Side-chain changes in a minibinder directed at Immunity protein 26

The target is Immunity protein 26 from Flavobacteriaceae, and the sequence used may represent one domain of it. The site consists of strands bearing aromatic and aliphatic side chains, together with loops that supply further aromatic and charged groups. All structures are modeled, and the binding outcomes are predictions drawn from them, not measurements.

Target sequence: MKYRFGSYVVYKEMDCYLISRKEWRIVSKDIKSQKLGFKAYEAGFPYYKKIDKTDIQSGYFVRTKAKYKDFTFELFQNEALKNDYKVRLKLNNLDFDAYDYFGFPYRNDDASIEVNEEELEEIWEERKPLARFPFKTEKIKFIKKEGEFL

Starting sequence of the 65-residue binder: NDDDPNESPEERFERRVREAERIIRRLIRRGELDGLQAVLDLAIRTGNFELLATFFYVVHEERNR

Predicted complex (target, then binder):
């Protein structure tokens, strides 16, 4: 996934998805993680490791957001592989101005659109502390700003 | 809409992950291979790494019980 959403930790300078807090298991899509003792699942990916909680350098919850036509959306990868340049924008709150502008029905699950990634003015991650972890990362990390990927 | 407005984005995500785990585990235990393939295809098609990781995590746990 190009755009992240969920609980992530920094382990040995790699950002990994935190799949289990019971087992302290983390997951990476990076094959280089195997140099750090990660194992592959049966399909040959992704790569996982049970870690010592004390080796976690930082823990955060990340959401990816985008600005489109002056409105803010949650950003997700599109649902069709053959249209990799498209992304899905979903309203995560009741922004009635956005509903009126885009013509969304007034139902939460219907407030989404697919757009070309090139049409997005800004793309950023919003990161919040996970309880009981150090928070040593940017709260906002831009991926695209003023129409340009960074 | 399945989203509770009093639920934080983090709580909603965790709830949806647990729901995905239950669905995938049920499909495995019932031998519903078409359903399992559909979940995997959705994760790949959408580029949803967190769902992909959840899928293989559950498959791994069920194969090693």
């Amino acid at each position: 996934m190009k755009y992240r959403f969920g609980s992530y930790v920094v382990y040995k300078e790699m950002d990994c998805y935190l799949i289990s807090r019971k087992e302290w298991r983390i997951v990476s899509k990076d094959i280089k993680s195997q140099k750090l003792g990660f194992k592959a699942y049966e399909a040959g990916f992704p790569y996982y490791k049970k870690i010592d909680k004390t080796d976690i350098q930082s823990g955060y919850f990340v959401r990816t957001k985008a600005k489109y036509k002056d409105f803010t959306f949650e950003l997700f990868q599109n649902e069709a592989l053959k249209n990799d340049y498209k992304v899905r924008l979903k309203l995560n709150n009741l922004d009635f101005d956005a509903y009126d502008y885009f013509g969304f029905p007034y139902r939460n699950d219907d407030a989404s659109i697919e757009v070309n990634e090139e049409e997005l003015e800004e793309i950023w991650e919003e990161r919040k502390p996970l309880a009981r972890f150090p928070f040593k990362t940017e709260k906002i990390k831009f991926i695209k700003k003023e129409g340009e990927f960074l | 809409n399945d989203d509770d407005p009093n639920e934080s984005p983090e709580e909603r995500f965790e709830r949806r992950v647990r729901e995905a785990e239950r669905i995938i585990r049920r499909l495995i235990r019932r031998g519903e291979l078409d359903g399992l393939q559909a979940v995997l295809d959705l994760a790949i098609r959408t580029g949803n790494f967190e769902l992909l990781a959840t899928f293989f995590y559950v498959v791994h746990e069920e194969r090693n019980r």

The binder has three helices and meets the target mainly through helices 1 and 3. Each step applies a set of changes to the parent sequence, meaning the best design up to that point, and is compared with it.

Step 1 combines Glu10Ile, Phe49Tyr and Glu50Leu. Binder Glu10 rests on target Phe61, and binder Phe49 lies against target Tyr17, Val27, Ser28, Lys29 and Pro46. Binder Glu50 hydrogen-bonds to target Tyr8 and the backbone of target Phe5. The set is expected to reduce affinity sharply. No reliable binding arrangement emerges, possibly because leucine cannot accept those hydrogen bonds.

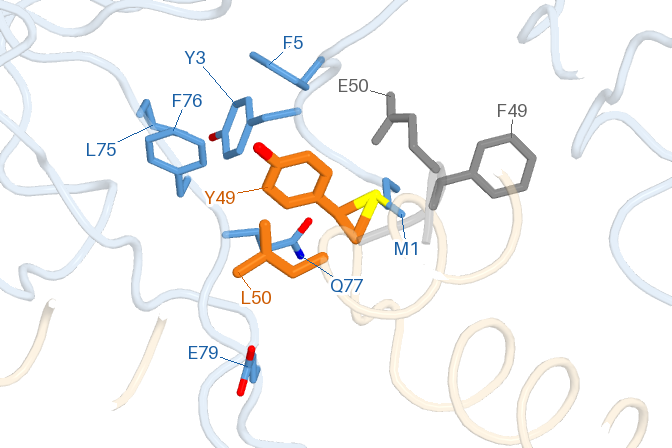
Phe49Tyr and Glu50Leu, with old side chains in gray, new ones in orange, and target residues including Phe5 and Glu79 in blue. Dashes in these pictures mark polar contacts in a single prediction; some don't hold up in repeat predictions, and the text doesn't count them.

Step 2 makes Phe13Met, His60Phe and Asn64Arg. In helix 1, Phe13 sits against target Phe5, Gly6, Tyr17 and Phe61. In helix 3, His60 touches target Tyr41 and hydrogen-bonds to target Glu42, which binder Asn64 grazes. A large reduction in affinity is expected. The binder's placement becomes uncertain; methionine may fit the aromatic patch poorly, and phenylalanine lacks histidine's polar nitrogens.

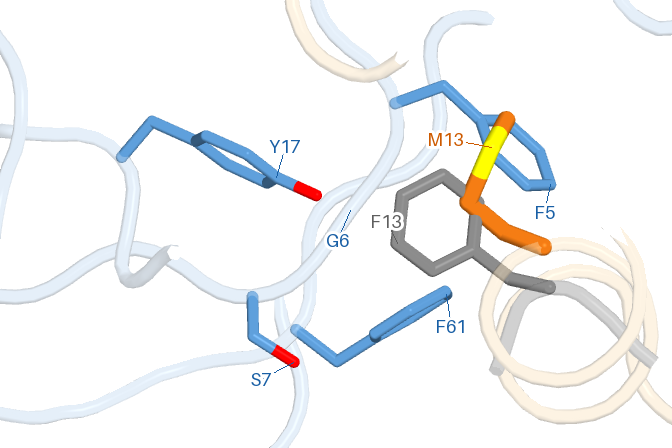
Phe13Met, overlaid on the parent's pose, with target Phe5, Tyr17 and Phe61.

Step 3 introduces Glu14His, Val17Trp and Glu61Asp. Binder Glu14 brushes target Ser7 and Arg21, binder Val17 brushes target Tyr17, and binder Glu61 forms a salt bridge with target Arg25. These changes are expected to reduce affinity greatly. There is no dependable complex to inspect, but tryptophan may crowd the interface, and aspartate may fall short of the arginine.

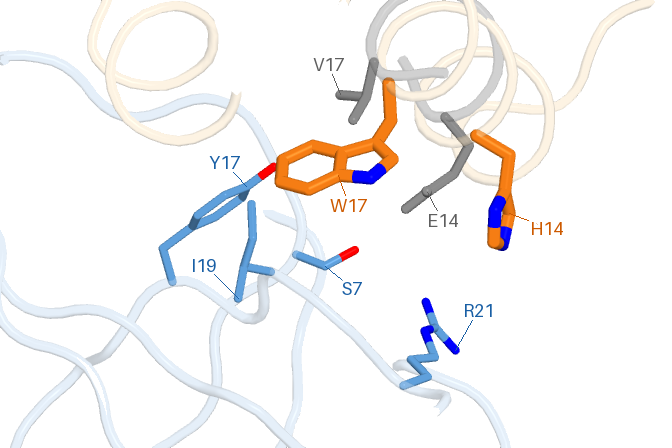
Glu14His and Val17Trp, overlaid on the parent's pose, with target Ser7, Tyr17 and Arg21.

Step 4 tests Asn1Asp, Arg45Ile and Ala53Leu. Binder Asn1 skims target Asn108 and Asp109, Arg45 in helix 2 hydrogen-bonds to the backbone of target Glu79, and Ala53 in helix 3 meets target Tyr17 and Val27. Affinity is expected to fall steeply. The variant has no clear pose, perhaps because leucine overfills a space suited to a methyl group.

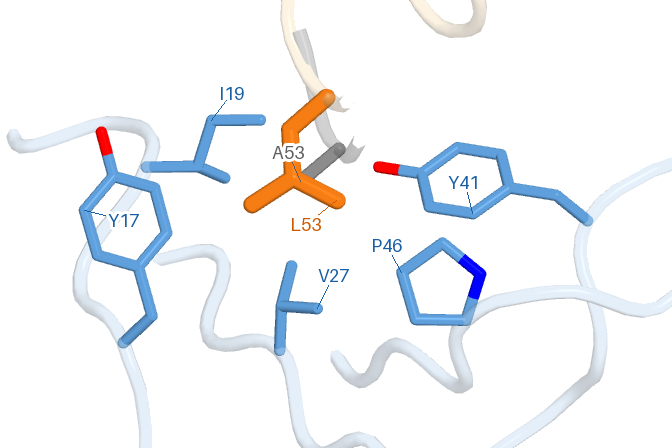
Ala53Leu with target Tyr17, Ile19 and Val27.

Step 5 comprises Asp3Thr, Arg45Ala and Tyr57Trp. Asp3, in the binder's opening loop, has no lasting target contact. Binder Arg45 touches target Glu79 and Ala80, while Tyr57 in helix 3 lies on target Ile19 and Arg25. The combination is expected to reduce affinity substantially. Binding geometry is unresolved, and either the wider indole ring or the missing arginine could contribute.

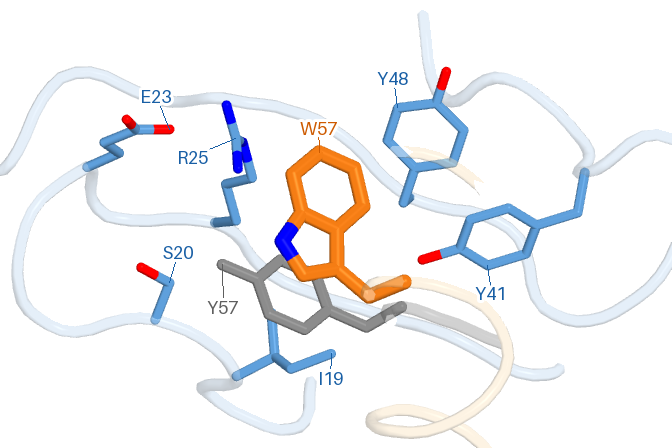
Tyr57Trp with target Ile19, Arg25 and Tyr48.

Step 6 makes Asn1Arg, Phe56Val and Tyr57Ser. Binder Asn1 is peripheral, whereas Phe56 in helix 3 covers target Tyr41, Ala43 and Pro46, and its neighbor Tyr57 covers target Ile19 and Arg25. Much lower affinity is expected. Binder Arg1 finds no stable partner, Val56 retains target Tyr41 and Pro46, and Ser57 hydrogen-bonds to target Arg25 and touches target Tyr48. Binder Glu50 and His60 lose their hydrogen bonds to target Phe5 and Glu42, respectively, suggesting that helix 3 seats less well with both rings removed.

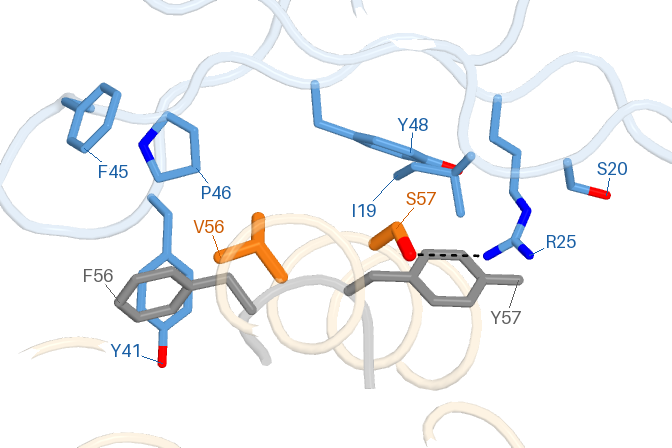
Tyr57Ser and Phe56Val with target Arg25, Tyr41, Pro46 and Tyr48.

Step 7 joins Asp3Lys, away from the interface, with Phe49Ser and Glu50Tyr. Binder Phe49 occupies the patch around target Val27, and binder Glu50 bonds to target Phe5 and Tyr8. Together they are expected to reduce affinity markedly once changed. The binder cannot be placed reliably; serine probably leaves the patch uncovered, and tyrosine is a poor mimic of a carboxylate.

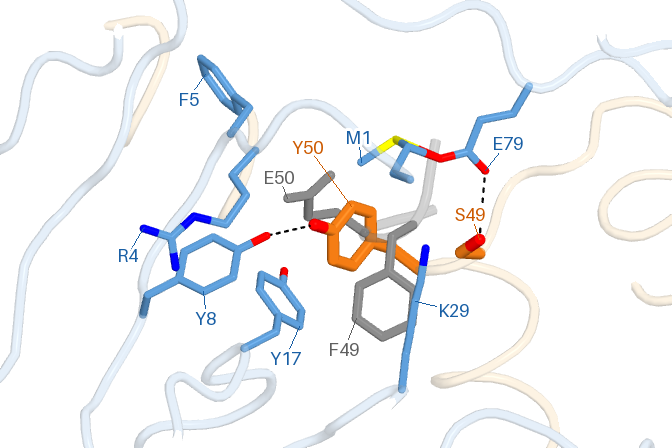
Glu50Tyr and Phe49Ser with target Phe5, Tyr8, Tyr17 and Lys29.

Step 8 applies Thr46Gln, Gly47Leu and Glu50Phe around the turn into helix 3. Binder Thr46 touches target Glu79, Gly47 just reaches target Gln77, and Glu50 sits among target Phe5, Tyr8 and Tyr17. The expected result is a major loss of affinity. No convincing complex forms in the model. Despite its aromatic surroundings, binder position 50 may need a hydrogen-bond acceptor, and replacing glycine may strain the turn.

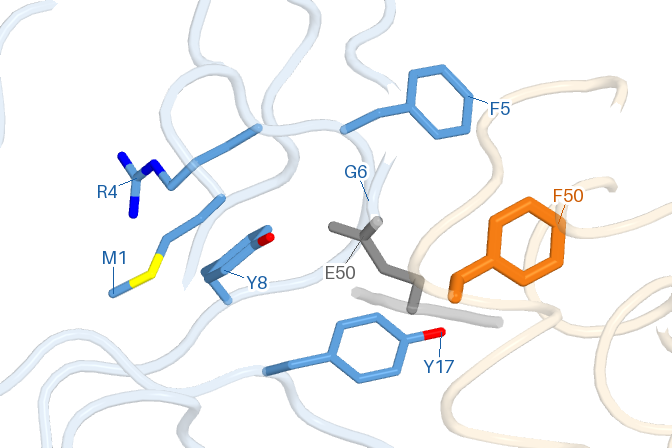
Glu50Phe with target Phe5, Tyr8 and Tyr17.

Step 9 introduces Val39Ile, Phe56Ala and Arg63Lys. Val39 in helix 2 has no persistent target contact, binder Phe56 lies on target Tyr41, Ala43 and Pro46, and binder Arg63 touches target Glu42. The set is expected to enhance affinity, and all three changes enter the parent sequence. Binder Ile39 remains off the interface, Ala56 keeps only target Tyr41, and Lys63 still meets target Glu42. These contacts do not explain the gain. Relief of crowding or better packing within the binder is possible, but no change is tested alone.

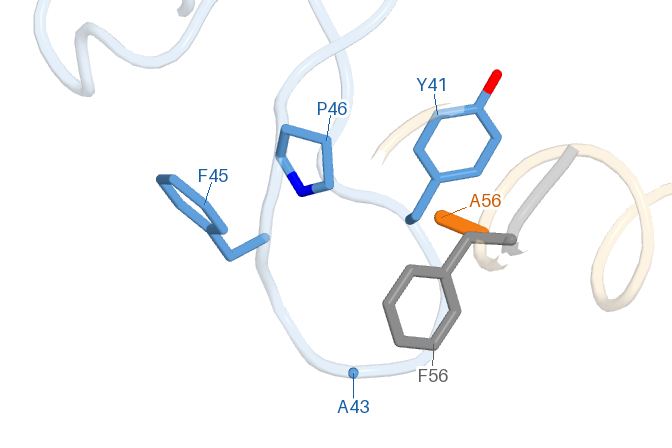
Phe56Ala with target Tyr41, Ala43, Phe45 and Pro46.

Step 10 tests Asn1Tyr, Phe13Thr and Glu50Trp. Binder Asn1 grazes target Asp109, and binder Phe13 meets target Phe5, Gly6, Tyr17 and Phe61. In this parent sequence, Glu50 supplements its hydrogen bonds with a salt bridge to target Lys2. Affinity is expected to drop sharply. The pose is uncertain, plausibly because aromatic packing and polar anchoring are removed together.

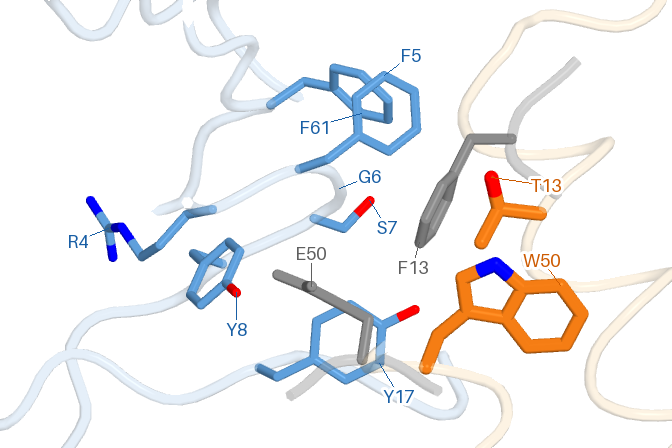
Glu50Trp and Phe13Thr with target Phe5, Tyr8, Tyr17 and Phe61.

Step 11 combines Pro9Asn, Phe13Ser and Arg45Ile. In helix 1, Pro9 rests on target Arg63 and Phe13 on the patch around target Phe5. Binder Arg45 now only skims target Leu81 and Asp84. These changes are expected to reduce affinity greatly. No trustworthy placement results, and a likely contributor is that small, polar serine cannot cover the surface that the phenyl ring does.

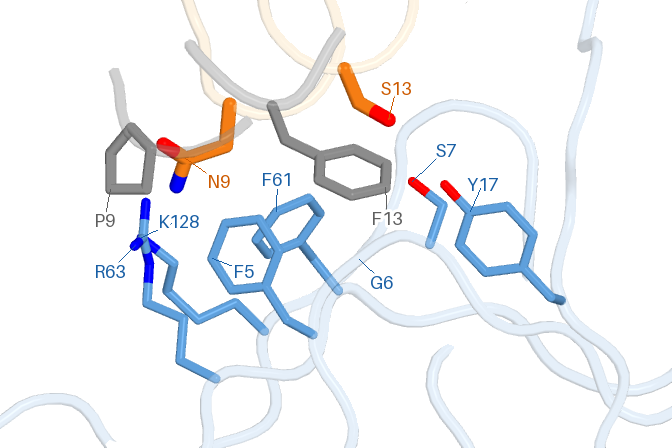
Phe13Ser and Pro9Asn with target Phe5, Phe61 and Arg63.

Step 12 alters helix 3 with Thr54Val, Ala56Val and Tyr57Trp. Binder Thr54 lightly contacts target Ile19, Ala56 meets target Tyr41, and Tyr57 meets target Ile19 and Arg25. A steep reduction in affinity is expected. The complex is poorly defined, as with the same tryptophan in step 5, which hints at excess bulk without isolating it as the cause.

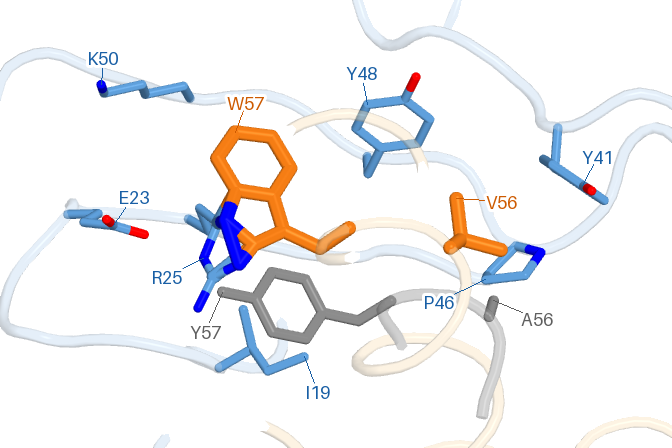
Tyr57Trp and Ala56Val with target Ile19, Arg25 and Tyr41.

Step 13 makes Phe49Val, Ala53Gly and Asn64Asp. Binder Phe49 and Ala53 share target Tyr17 and Val27 as partners, while binder Asn64 brushes target Glu42. The variant is expected to have far lower affinity. Its contacts cannot be assigned, but the smaller side chains may leave a gap over the strands, and glycine may loosen the helix.

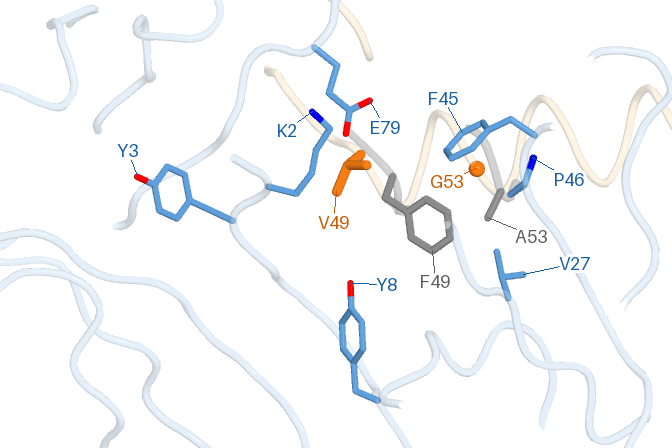
Phe49Val and Ala53Gly with target Tyr8, Val27 and Pro46.

Step 14 comprises Phe13Leu, Thr46Asn and Glu50Phe. Binder Phe13 and Glu50 both lie against target Phe5 and Tyr17, and binder Thr46 touches target Glu79. This set is expected to reduce affinity severely. No settled pose is found. Leucine preserves hydrophobicity without a flat ring, and phenylalanine cannot reproduce glutamate's polar bonds, so both may contribute.

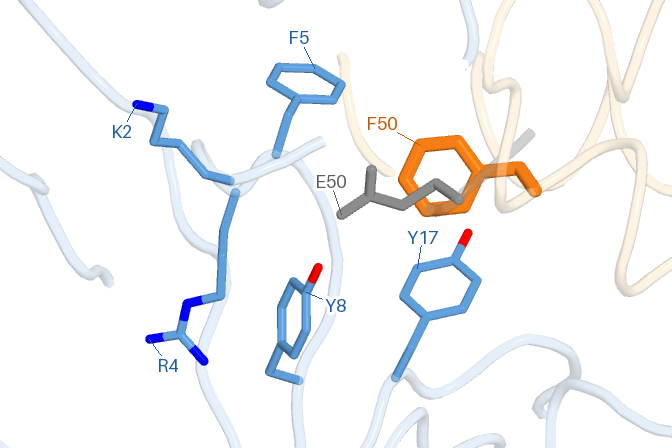
Glu50Phe with target Lys2, Phe5 and Tyr8.

Step 15 introduces Glu14Gln, Glu50Trp and Tyr57Ile. Binder Glu14 grazes target Ser7 and Arg21, Glu50 bonds to target Lys2, Phe5 and Tyr8, and Tyr57 rests on target Ile19 and Arg25. Expected affinity falls by a wide margin. The arrangement is unresolved; losing the carboxylate probably matters, and isoleucine may not span the surface that tyrosine covers.

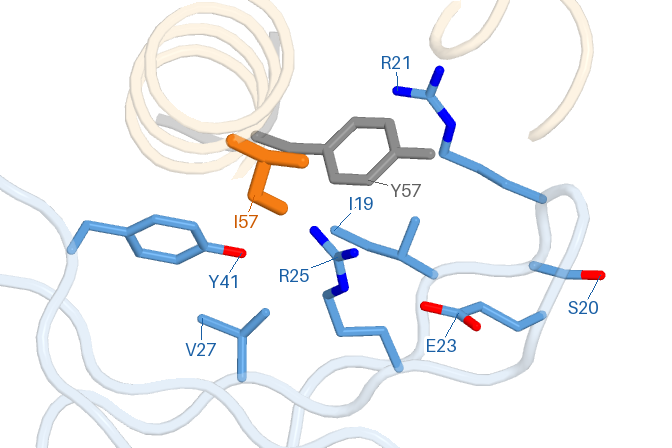
Tyr57Ile with target Ile19, Arg21 and Arg25.

Step 16 tests Phe13Asn, Glu50Val and Thr54Val. Binder Phe13 and Glu50 engage the region around target Phe5, whereas binder Thr54 only just meets target Ile19. The changes are expected to reduce affinity strongly. The model gives no secure placement, consistent with a polar group arriving where a ring packs and a nonpolar one where hydrogen bonds form.

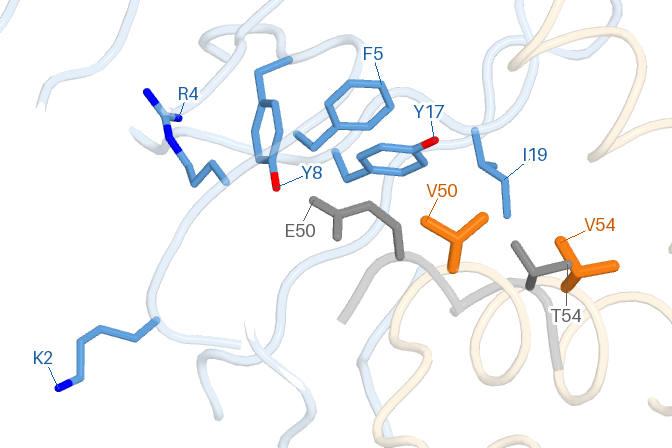
Glu50Val and Thr54Val with target Phe5, Tyr8 and Ile19.

Step 17 applies Asn1Arg, Ala53Glu and Ala56Tyr. Binder Asn1 skims target Asp109, Ala53 faces target Tyr17 and Val27, and Ala56 faces target Tyr41. A large loss of affinity is expected. Although the new contacts are uncertain, glutamate would plausibly push charge and bulk against a hydrophobic surface, and tyrosine may crowd the target loop.

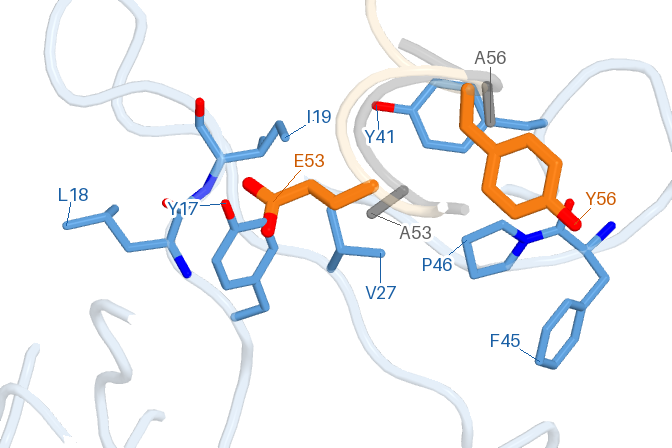
Ala53Glu and Ala56Tyr, overlaid on the parent's pose, with target Tyr17, Val27 and Tyr41.

Step 18 combines Glu14Gln, Ala20Ile and Leu40Lys. Binder Glu14 brushes target Ser7 and Arg21, while Ala20 in helix 1 and Leu40 in helix 2 have no regular target partner. The combination is expected to enhance affinity and becomes the parent sequence. Binder Gln14 keeps the same light contacts, Ile20 stays off the target, and Lys40 grazes target Ala43.

Elsewhere, target Arg21 gains a salt bridge with binder Glu21 and packing from binder Tyr57, though it also comes near the like-charged binder Arg18. Binder Glu61 is no longer close to the negative charge of target Glu23. A small adjustment in seating may therefore improve charge pairing overall, but the gain cannot be assigned to any one change.

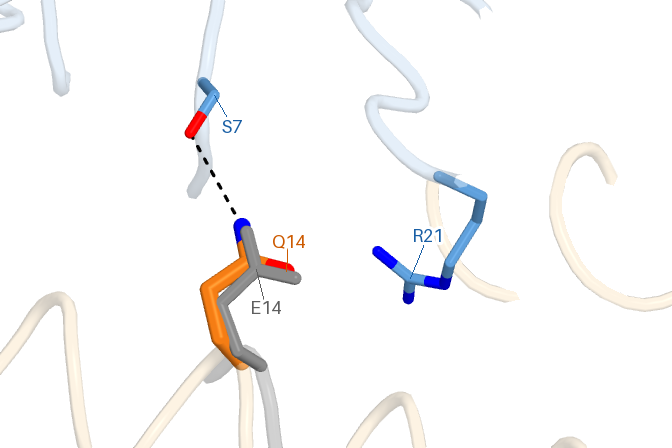
Glu14Gln with target Ser7 and Arg21.

Step 19 makes Arg45Tyr, Phe49Asp and Leu52Phe. Binder Arg45 lightly touches target Glu79 and Ala80, Phe49 covers the patch including target Tyr17, Val27 and Pro46, and Leu52 in helix 3 meets target Phe45. The set is expected to reduce affinity sharply. No reliable complex is obtained, perhaps because aspartate is costly to bury against a largely nonpolar surface.

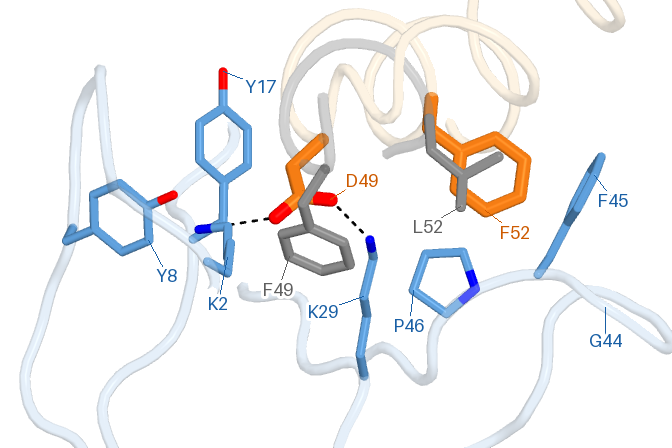
Phe49Asp and Leu52Phe with target Tyr17, Lys29, Phe45 and Pro46.

The best design is that of step 18, which carries Glu14Gln, Ala20Ile, Val39Ile, Leu40Lys, Phe56Ala and Arg63Lys. Its interface is modeled with confidence, and its predicted affinity is far higher than that of the starting design.

Final sequence: NDDDPNESPEERFQRRVREIERIIRRLIRRGELDGLQAIKDLAIRTGNFELLATFAYVVHEEKNR

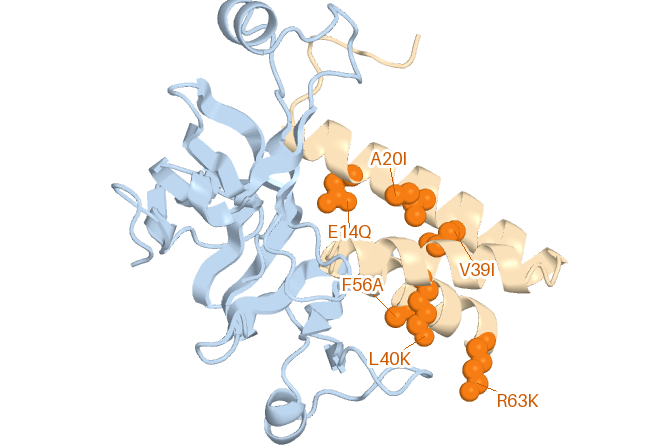
The whole final complex, with the target in pale blue, the binder in pale orange, and side chains that differ from the start as orange spheres.

Because every step changes several residues, the preferences at individual positions are inferences. The predictions favor keeping a central group of binder side chains: a phenyl ring at position 13 against target Phe5, Gly6, Tyr17 and Phe61; another at position 49 against target Tyr17, Val27 and Pro46; and glutamate at position 50 to hydrogen-bond with target Tyr8 and the Phe5 backbone. Along helix 3, they favor a small alanine at position 53 over target Tyr17 and Val27, and tyrosine at position 57 across target Ile19, Arg21 and Arg25. Binder Leu52 supplies hydrophobic contact with target Phe45, while alanine suffices at position 56 beside target Tyr41.

At the rim, the favored design pairs binder Glu21 and Glu61 with target Arg21 and Arg25, respectively, and binder His60 with target Glu42. The predictions disfavor sets that replace binder Phe13, Phe49, Glu50, Ala53 or Tyr57, even with similar residues, as well as the set that enlarges binder Val17 and shortens Glu61. They favor leaving that center intact and making adjustments at the edge of the interface or away from it.